Researcher: The target is a bacterial MaoC family dehydratase: MNVKRINDFKIGDKEFFSKTISESDVYLYAGVTGDLAPHHVNADYAKGTRFQERIAHGLLIAGVMSSALTKLVAPGAVTLSHEVFFLAPVYFGDTVYAEVEVKEVDLEKRVLIIRTVVRNQNGVMVLDGSAVEKFPKAAREEKDAR

The starting antibody Fv is: VH: EVQLVQSGPELKKPGASVKVSCKASGYTLTDGEMNWVRQAPGQGLEWMGWIEILLGKPTYADDFKGRFVFSLDTSVSTAYLQISSLKAEDTAVYYCERAGPDSNWGQGTLVTVSS VL: DIQVTQSPSSLSASVGDRVTITCITSTDSDRLLNWYQQKPGKVPKLLISGASKLRPGVPSRFSGSGSGTDFTLTISSLQPEDVATYYCLQISLSSATFGQGTKVEIK

The predicted pose of the binder on its target:
């Protein structure tokens, strides 16, 4: 088990994840969460919106970003917070590219501040934000120190 | 077949209010987005905002927050734009527009504000 | 604050000329840009949606291209009935912004 420790990180460390967003992804997310907003699940309704087609849930895209975060810090970290800004819609069939980057390392508090960005296949930023990842002392470490 | 029919021209004094109506004809106004667009005499188009029809939720462009109110009466398939505390600079043609691939514009309503 | 700049502000061309109108947006709009035509004394009409999707009933001499911040409306062979002011509209999650317009005239 490759448990990550806070000391393993430096400013500029990155991870990536990409995924094409399908209709089934959106409908599965809608079913799991109950978020049935008609611009996500009703094509006829979506035609009468400024988007003209169904779009993915913003939080589904944040979930895709969290996969890159998992590659960067798991196992070993617990997410304390996300701050996200939704900047552009993601259409069914778009490919999204998540990038997460360590911006701050706080060894005293044992946290990383991580910038979280998602872009589509055209390079358009669809999500920007940050995450705070906490690295509690490992059980073995905590036991020895006591 | 599908039309947006707006109320007639209005002549108002500064400080008055006006309510422009936009009635859907040939279908029932149930969902989608209704945009409001302003065009001052001899000027370009200016997006004012929209109202989401199913929920009745308005969104206003920054320059139109305050004195401009979008509303709906779905029982008569009509959207409304109300402008309070009218100023001379509010003189313009006001359009309603149903968003989407088959974009549909009302004929426009001239509101003239003069002393 | 989103800004949308069209160029040129006006142009004069002969029948049959290729006409190009550009629209520059201050933020990346991907494909969320529409083009409208407003003939003198008429209401606006949607020509192009999603940067490049020609609307039904619009003559094939009209085309749209571009993505991101740079967009172009092209009339491949200008006709007398194309005399109008053309507007781009950038659409975002919470707002929309028209360009200032491009007046097209026949020489």
């Amino acid at each position: 088990m490759n448990v990550k420790r806070i000391n393993d990180f430096k400013i500029g460390d990155k991870e990536f994840f990409s995924k094409t967003i399908s209709e089934s992804d959106v409908y599965l997310y809608a079913g799991v969460t109950g978020d049935l907003a008609p611009h996500h699940v009703n094509a006829d309704y979506a035609k009468g919106t400024r988007f003209q087609e169904r779009i993915a849930h913003g939080l589904l895209i944040a979930g895709v970003m969290s996969s890159a975060l998992t590659k960067l810090v798991a196992p070993g970290a617990v997410t304390l917070s996300h701050e996200v800004f939704f900047l552009a819609p993601v259409y069914f069939g778009d490919t999204v590219y998540a990038e997460v980057e360590v911006k701050e390392v706080d060894l005293e508090k044992r946290v990383l501040i991580i910038r979280t960005v998602v872009r589509n296949q055209n390079g358009v930023m669809v999500l920007d934000g940050s995450a705070v990842e906490k690295f509690p002392k490992a059980a073995r470490e905590e036991k020895d120190a006591r | 077949e599908v039309q947006l029919v707006q109320s007639g021209p209005e002549l108002k004094k500064p400080g008055a209010s006006v309510k422009v109506s936009c009635k859907a004809s040939g279908y029932t106004l149930t969902d989608g987005e209704m945009n409001w667009v302003r065009q001052a005499p001899g000027q370009g188009l200016e997006w004012m905002g929209w109202i989401e029809i199913l929920l009745g939720k308005p969104t206003y462009a920054d320059d139109f927050k305050g004195r401009f109110v979008f509303s709906l009466d779905t029982s008569v398939s009509t959207a409304y734009l109300q402008i309070s505390s009218l100023k001379a600079e509010d003189t313009a043609v006001y359009y309603c527009e149903r968003a989407g691939p088959d974009s549909n514009w009302g004929q426009g309503t001239l509101v003239t504000v003069s002393s | 604050d989103i800004q949308v700049t069209q160029s040129p502000s006006s142009l004069s061309a002969s029948v049959g000329d290729r006409v190009t109108i550009t629209c520059i947006t201050s933020t990346d709009s991907d494909r969320l840009l529409n083009w409208y035509q407003q003939k003198p004394g008429k209401v606006p009409k949607l020509l192009i949606s999603g940067a490049s999707k020609l609307r039904p009933g619009v003559p094939s001499r009209f085309s749209g291209s571009g993505s991101g911040t740079d967009f172009t409306l092209t009339i491949s062979s200008l006709q007398p009935e194309d005399v109008a002011t053309y507007y781009c509209l950038q659409i975002s999650l919470s707002s929309a912004t028209f360009g200032q317009g491009t007046k097209v005239e026949i020489k």

Modeller: Every structure and every effect on binding described here comes from computation, not from measurement.

Researcher: Numbering each chain sequentially, what does light R31K in CDR-L1 do?

Modeller: Predicted binding is weaker. Arginine lies against target Tyr91 and forms a salt bridge with Asp94, whereas lysine only grazes target Glu53. Light Leu32 also loses its contact with target Tyr91. Positive charge alone seems unable to substitute for arginine's reach and flat end group.

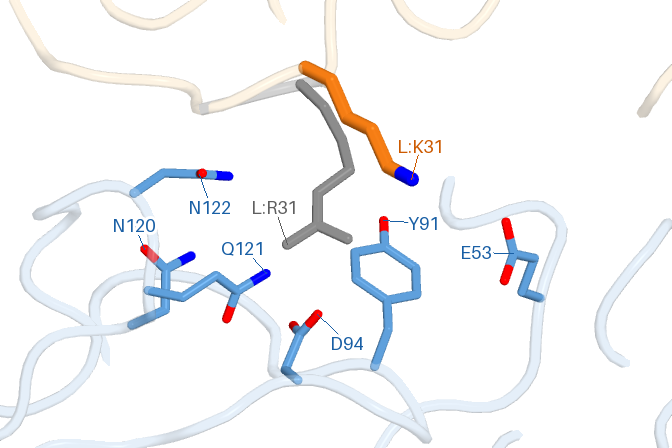
Light R31K, with the old side chain gray, the new one orange, and target residues including Glu53, Tyr91 and Asp94 blue. Dashes in these pictures mark polar contacts in a single prediction; a bond that most other predictions lack is treated as absent in the text.

Researcher: And light D30G, next door?

Modeller: Predicted binding is far weaker. Aspartate hydrogen-bonds to target Asn120 and Asn122 and touches Val124. The mutant cannot be placed reliably, perhaps because glycine both removes those bonds and loosens the loop.

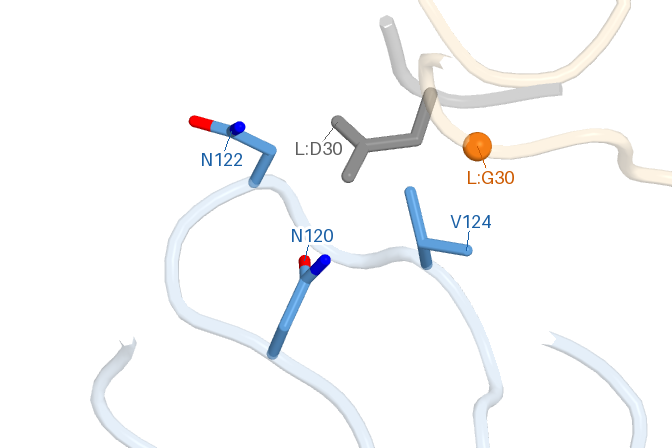
Light D30G with target Asn120, Asn122 and Val124.

Researcher: What about light L93A in CDR-L3?

Modeller: It weakens predicted binding. Leucine nestles against target Phe51, Phe86, Leu87, Ala88 and Pro89, while its backbone bonds to Arg50. The mutant's pose is uncertain, but alanine is probably too small to cover that hydrophobic patch.

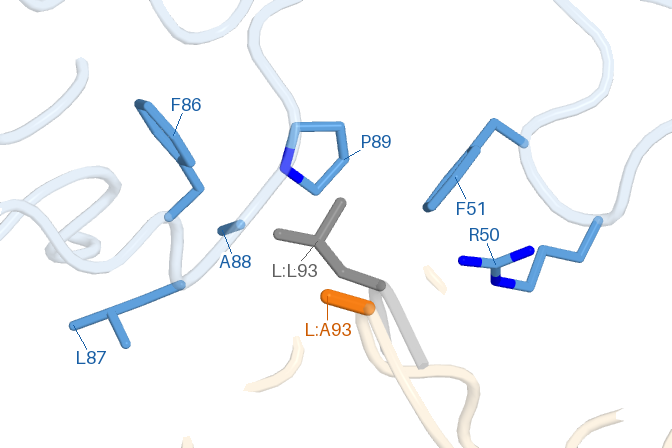
Light L93A with target Arg50, Phe51 and Phe86 through Pro89.

Researcher: How does heavy L54P in CDR-H2 fare?

Modeller: Predicted binding is about the same, so the starting design stays. Proline gives up leucine's packing against target Tyr45, and the hydrogen bond from heavy Glu52 to that tyrosine goes too. Neither contact appears essential here.

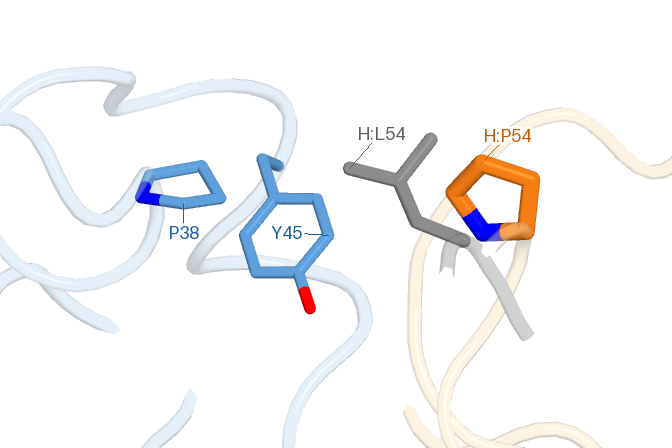
Heavy L54P with target Pro38 and Tyr45.

Researcher: And heavy P101I in CDR-H3?

Modeller: Predicted binding is stronger, making this the best design so far. Proline rests against target Lys47. Isoleucine keeps that contact, reaches target Gln52 and adds a backbone-to-backbone hydrogen bond with Lys47. Unlike proline, it has an amide hydrogen to donate, which may explain part of the gain. Light Leu32 loses touch with target Tyr91, though.

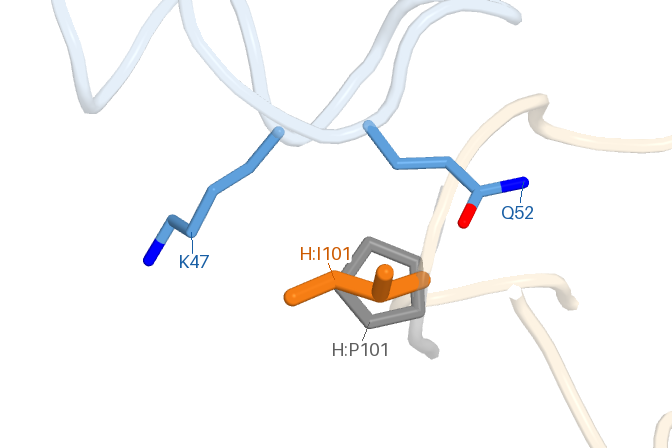
Heavy P101I with target Lys47 and Gln52.

Researcher: With that carried forward, what does light S29V in CDR-L1 do?

Modeller: The mutant has weaker predicted binding. Neither residue makes a lasting contact with the target, so the contacts do not explain the loss.

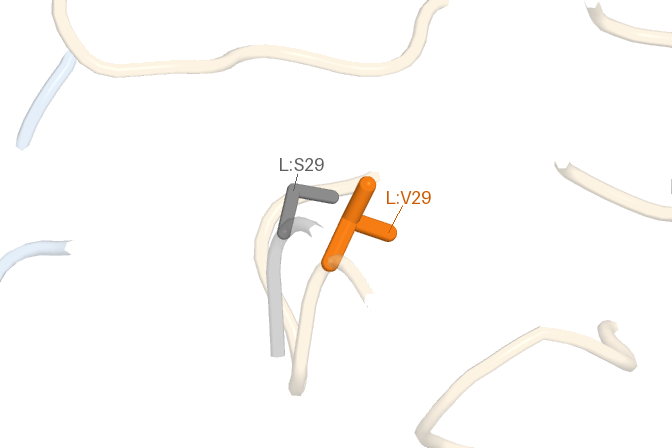
Light S29V, with no target residue close enough to draw.

Researcher: What about light L32E in the same loop?

Modeller: It strengthens predicted binding and joins heavy P101I in the best design so far. Leucine touches only target Pro89, while glutamate lies against Phe51, Pro89 and Tyr91 and hydrogen-bonds to that tyrosine. Its carbon stem and polar tip seem to suit a hydrophobic surface bordered by a hydroxyl. Elsewhere, light Asp30 gains packing against target Asn122, and light Ser49 recovers a hydrogen bond to target Gln52 seen in the starting design.

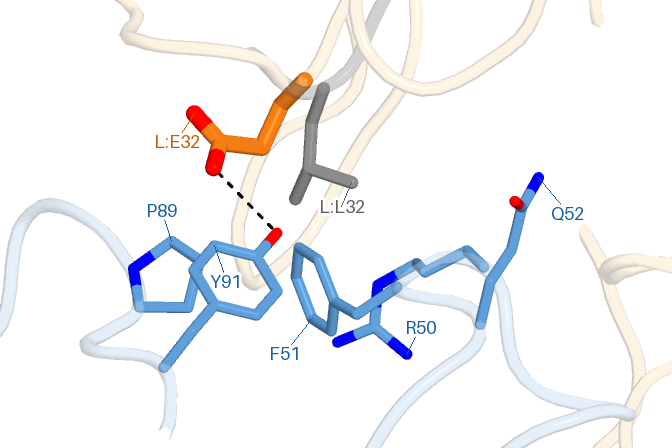
Light L32E with target residues including Phe51, Pro89 and Tyr91.

Researcher: How does light L93A behave on this background?

Modeller: Again, predicted binding is weaker. Alanine keeps the backbone bond to target Arg50 but loses all of leucine's packing, suggesting that the side chain itself matters.

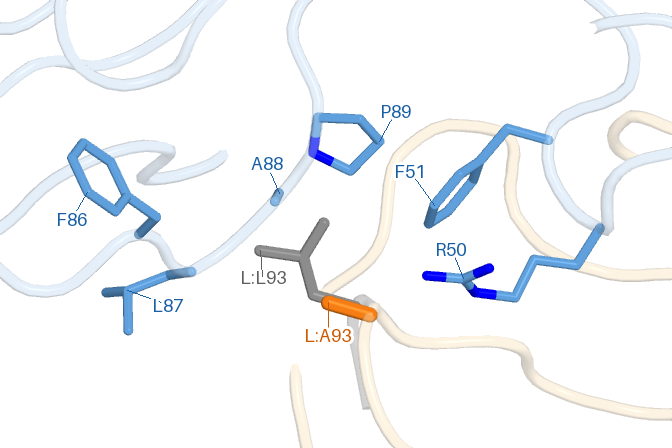
Light L93A beside target Arg50, Phe51 and Phe86 through Pro89.

Researcher: And heavy D31Y in CDR-H1?

Modeller: Predicted binding hardly changes, and the replacement is not kept. Aspartate already touches target Tyr45. Tyrosine preserves that and adds packing and a hydrogen bond with target Asp44, without evident benefit.

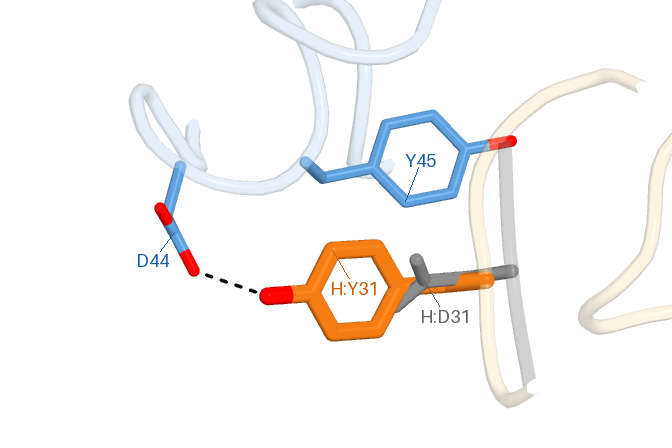
Heavy D31Y with target Asp44 and Tyr45.

Researcher: What happens with heavy E52K in CDR-H2?

Modeller: Predicted binding becomes much weaker. Glutamate hydrogen-bonds to target Tyr45, while the lysine mutant has no dependable pose. Repulsion from nearby target Arg50 may contribute. The bond alone is an unlikely explanation, since heavy L54P loses it at little cost.

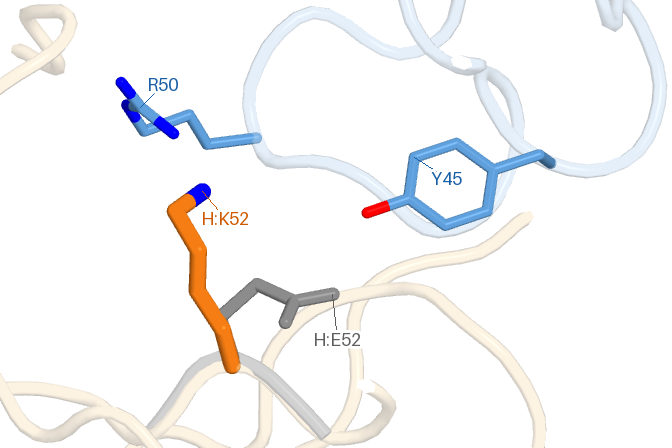
Heavy E52K laid onto the earlier design's pose, with target Tyr45 and Arg50.

Researcher: What about heavy G100Q in CDR-H3?

Modeller: Weaker binding is predicted. Glycine lightly brushes target Lys47, Gly48, Thr49 and Gln52. Glutamine makes no firmer contact and no longer reaches Thr49, and heavy Ile101 loses its backbone bond to target Lys47. A side chain here may push the loop out of position.

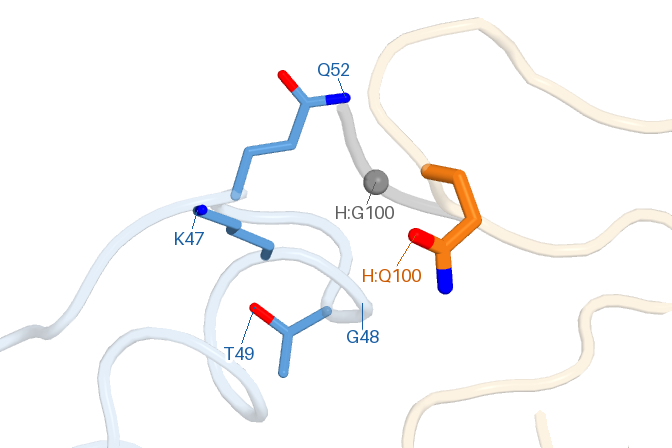
Heavy G100Q with target Lys47, Gly48, Thr49 and Gln52.

Researcher: And light L93E?

Modeller: That makes predicted binding far weaker. Leucine's fit against the hydrophobic patch gives way to an uncertain pose. Burying a charge among those nonpolar groups would probably be costly.

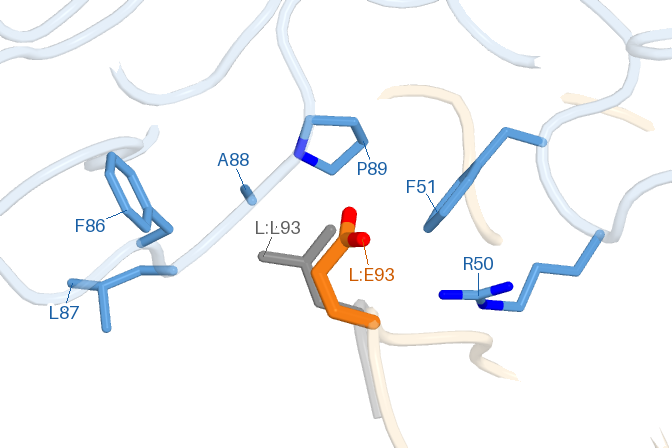
Light L93E laid onto the earlier design's pose, with target Arg50, Phe51 and Phe86 through Pro89.

Researcher: How does heavy D31G compare?

Modeller: Predicted binding is essentially unchanged, so aspartate stays. Its packing against target Tyr45 dwindles to a glancing contact with glycine. Together with the tyrosine mutant, this suggests a position that tolerates very different sizes.

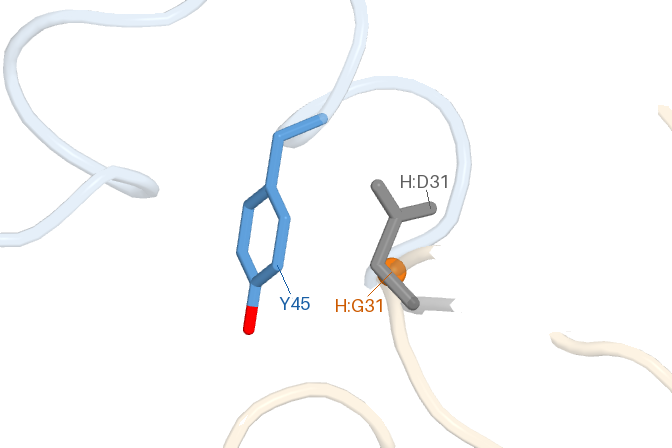
Heavy D31G with target Tyr45.

Researcher: What does light I91Y in CDR-L3 do?

Modeller: It leaves predicted binding about level and is not carried forward. Isoleucine leans on target Arg50. Tyrosine does too, while also hydrogen-bonding to that residue's backbone and touching target Phe51. The contacts do not explain why these additions bring no gain.

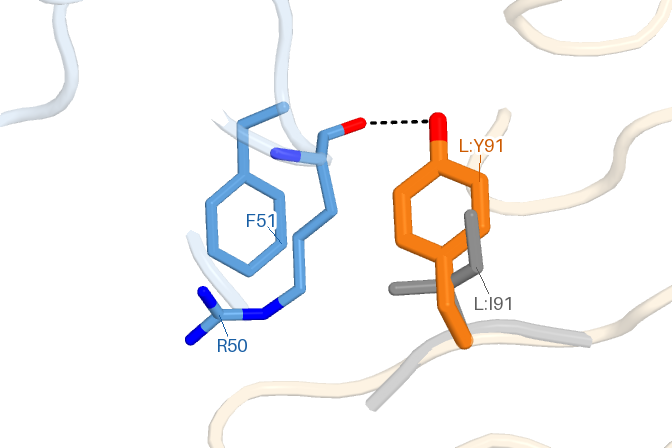
Light I91Y with target Arg50 and Phe51.

Researcher: And light L93D?

Modeller: Predicted binding is much weaker. No trustworthy pose emerges to compare with leucine's packing. Aspartate has roughly leucine's shape but carries a charge, so the patch appears to need nonpolar character as well as bulk.

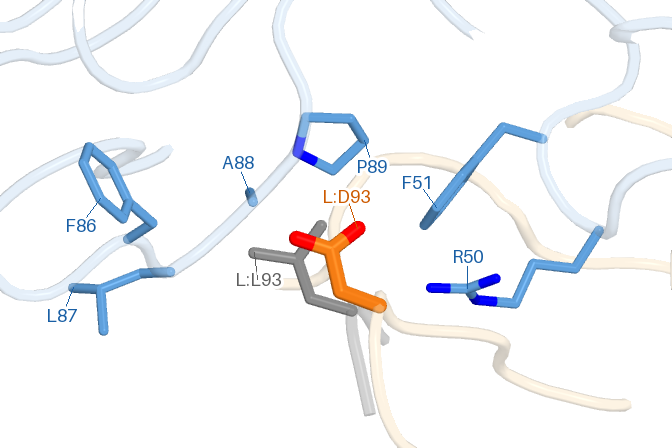
Light L93D laid onto the earlier design's pose, with target Arg50, Phe51 and Phe86 through Pro89.

Researcher: What about heavy E52P?

Modeller: This mutant's predicted binding is far weaker. Proline cannot supply glutamate's hydrogen bond to target Tyr45, and the complex cannot be modelled with confidence. Since lysine also fares badly, glutamate may matter for both its negative charge and the loop shape it allows.

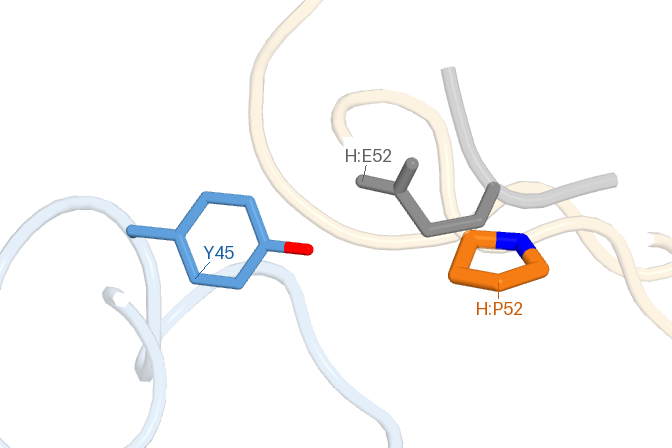
Heavy E52P with target Tyr45.

Researcher: Which design is best overall?

Modeller: Heavy P101I + light L32E. Its predicted binding is far stronger than the starting design's, and its interface is modelled with moderate confidence.

Its sequence is: VH: EVQLVQSGPELKKPGASVKVSCKASGYTLTDGEMNWVRQAPGQGLEWMGWIEILLGKPTYADDFKGRFVFSLDTSVSTAYLQISSLKAEDTAVYYCERAGIDSNWGQGTLVTVSS VL: DIQVTQSPSSLSASVGDRVTITCITSTDSDRELNWYQQKPGKVPKLLISGASKLRPGVPSRFSGSGSGTDFTLTISSLQPEDVATYYCLQISLSSATFGQGTKVEIK

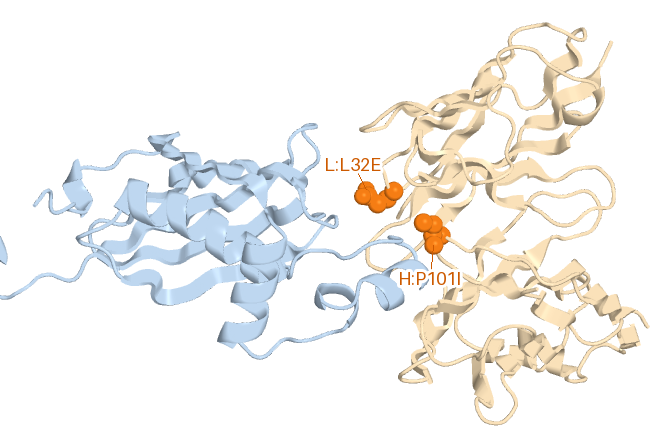
The whole final complex, with the target pale blue, the binder pale orange, and the side chains of heavy P101I + light L32E as orange spheres.

Researcher: What does this target want from a binder?

Modeller: On the light chain, the predictions favor a bulky nonpolar Leu93 on the patch around target Phe51, Phe86 and Pro89, with Glu32 offering both packing and a hydrogen bond to target Tyr91. They also favor Asp30 as a hydrogen-bond partner for target Asn120 and Asn122, and Arg31 spanning target Tyr91 and Asp94.

On the heavy chain, they favor acidic Glu52, tiny Gly100, and a residue like Ile101 that combines packing with a backbone bond to target Lys47. Heavy Glu33 forms a salt bridge with target Arg50 and heavy Trp50 lies against that arginine, though no mutant tests either.

The predictions argue against shrinking light Leu93 or making it acidic, stripping the side chain from light Asp30, and putting lysine at light 31 or valine at light 29. They also disfavor lysine or proline at heavy 52 and added bulk at heavy 100. Heavy 31, heavy 54 and light 91 tolerate the replacements tried, and where those add contacts, predicted binding is no stronger.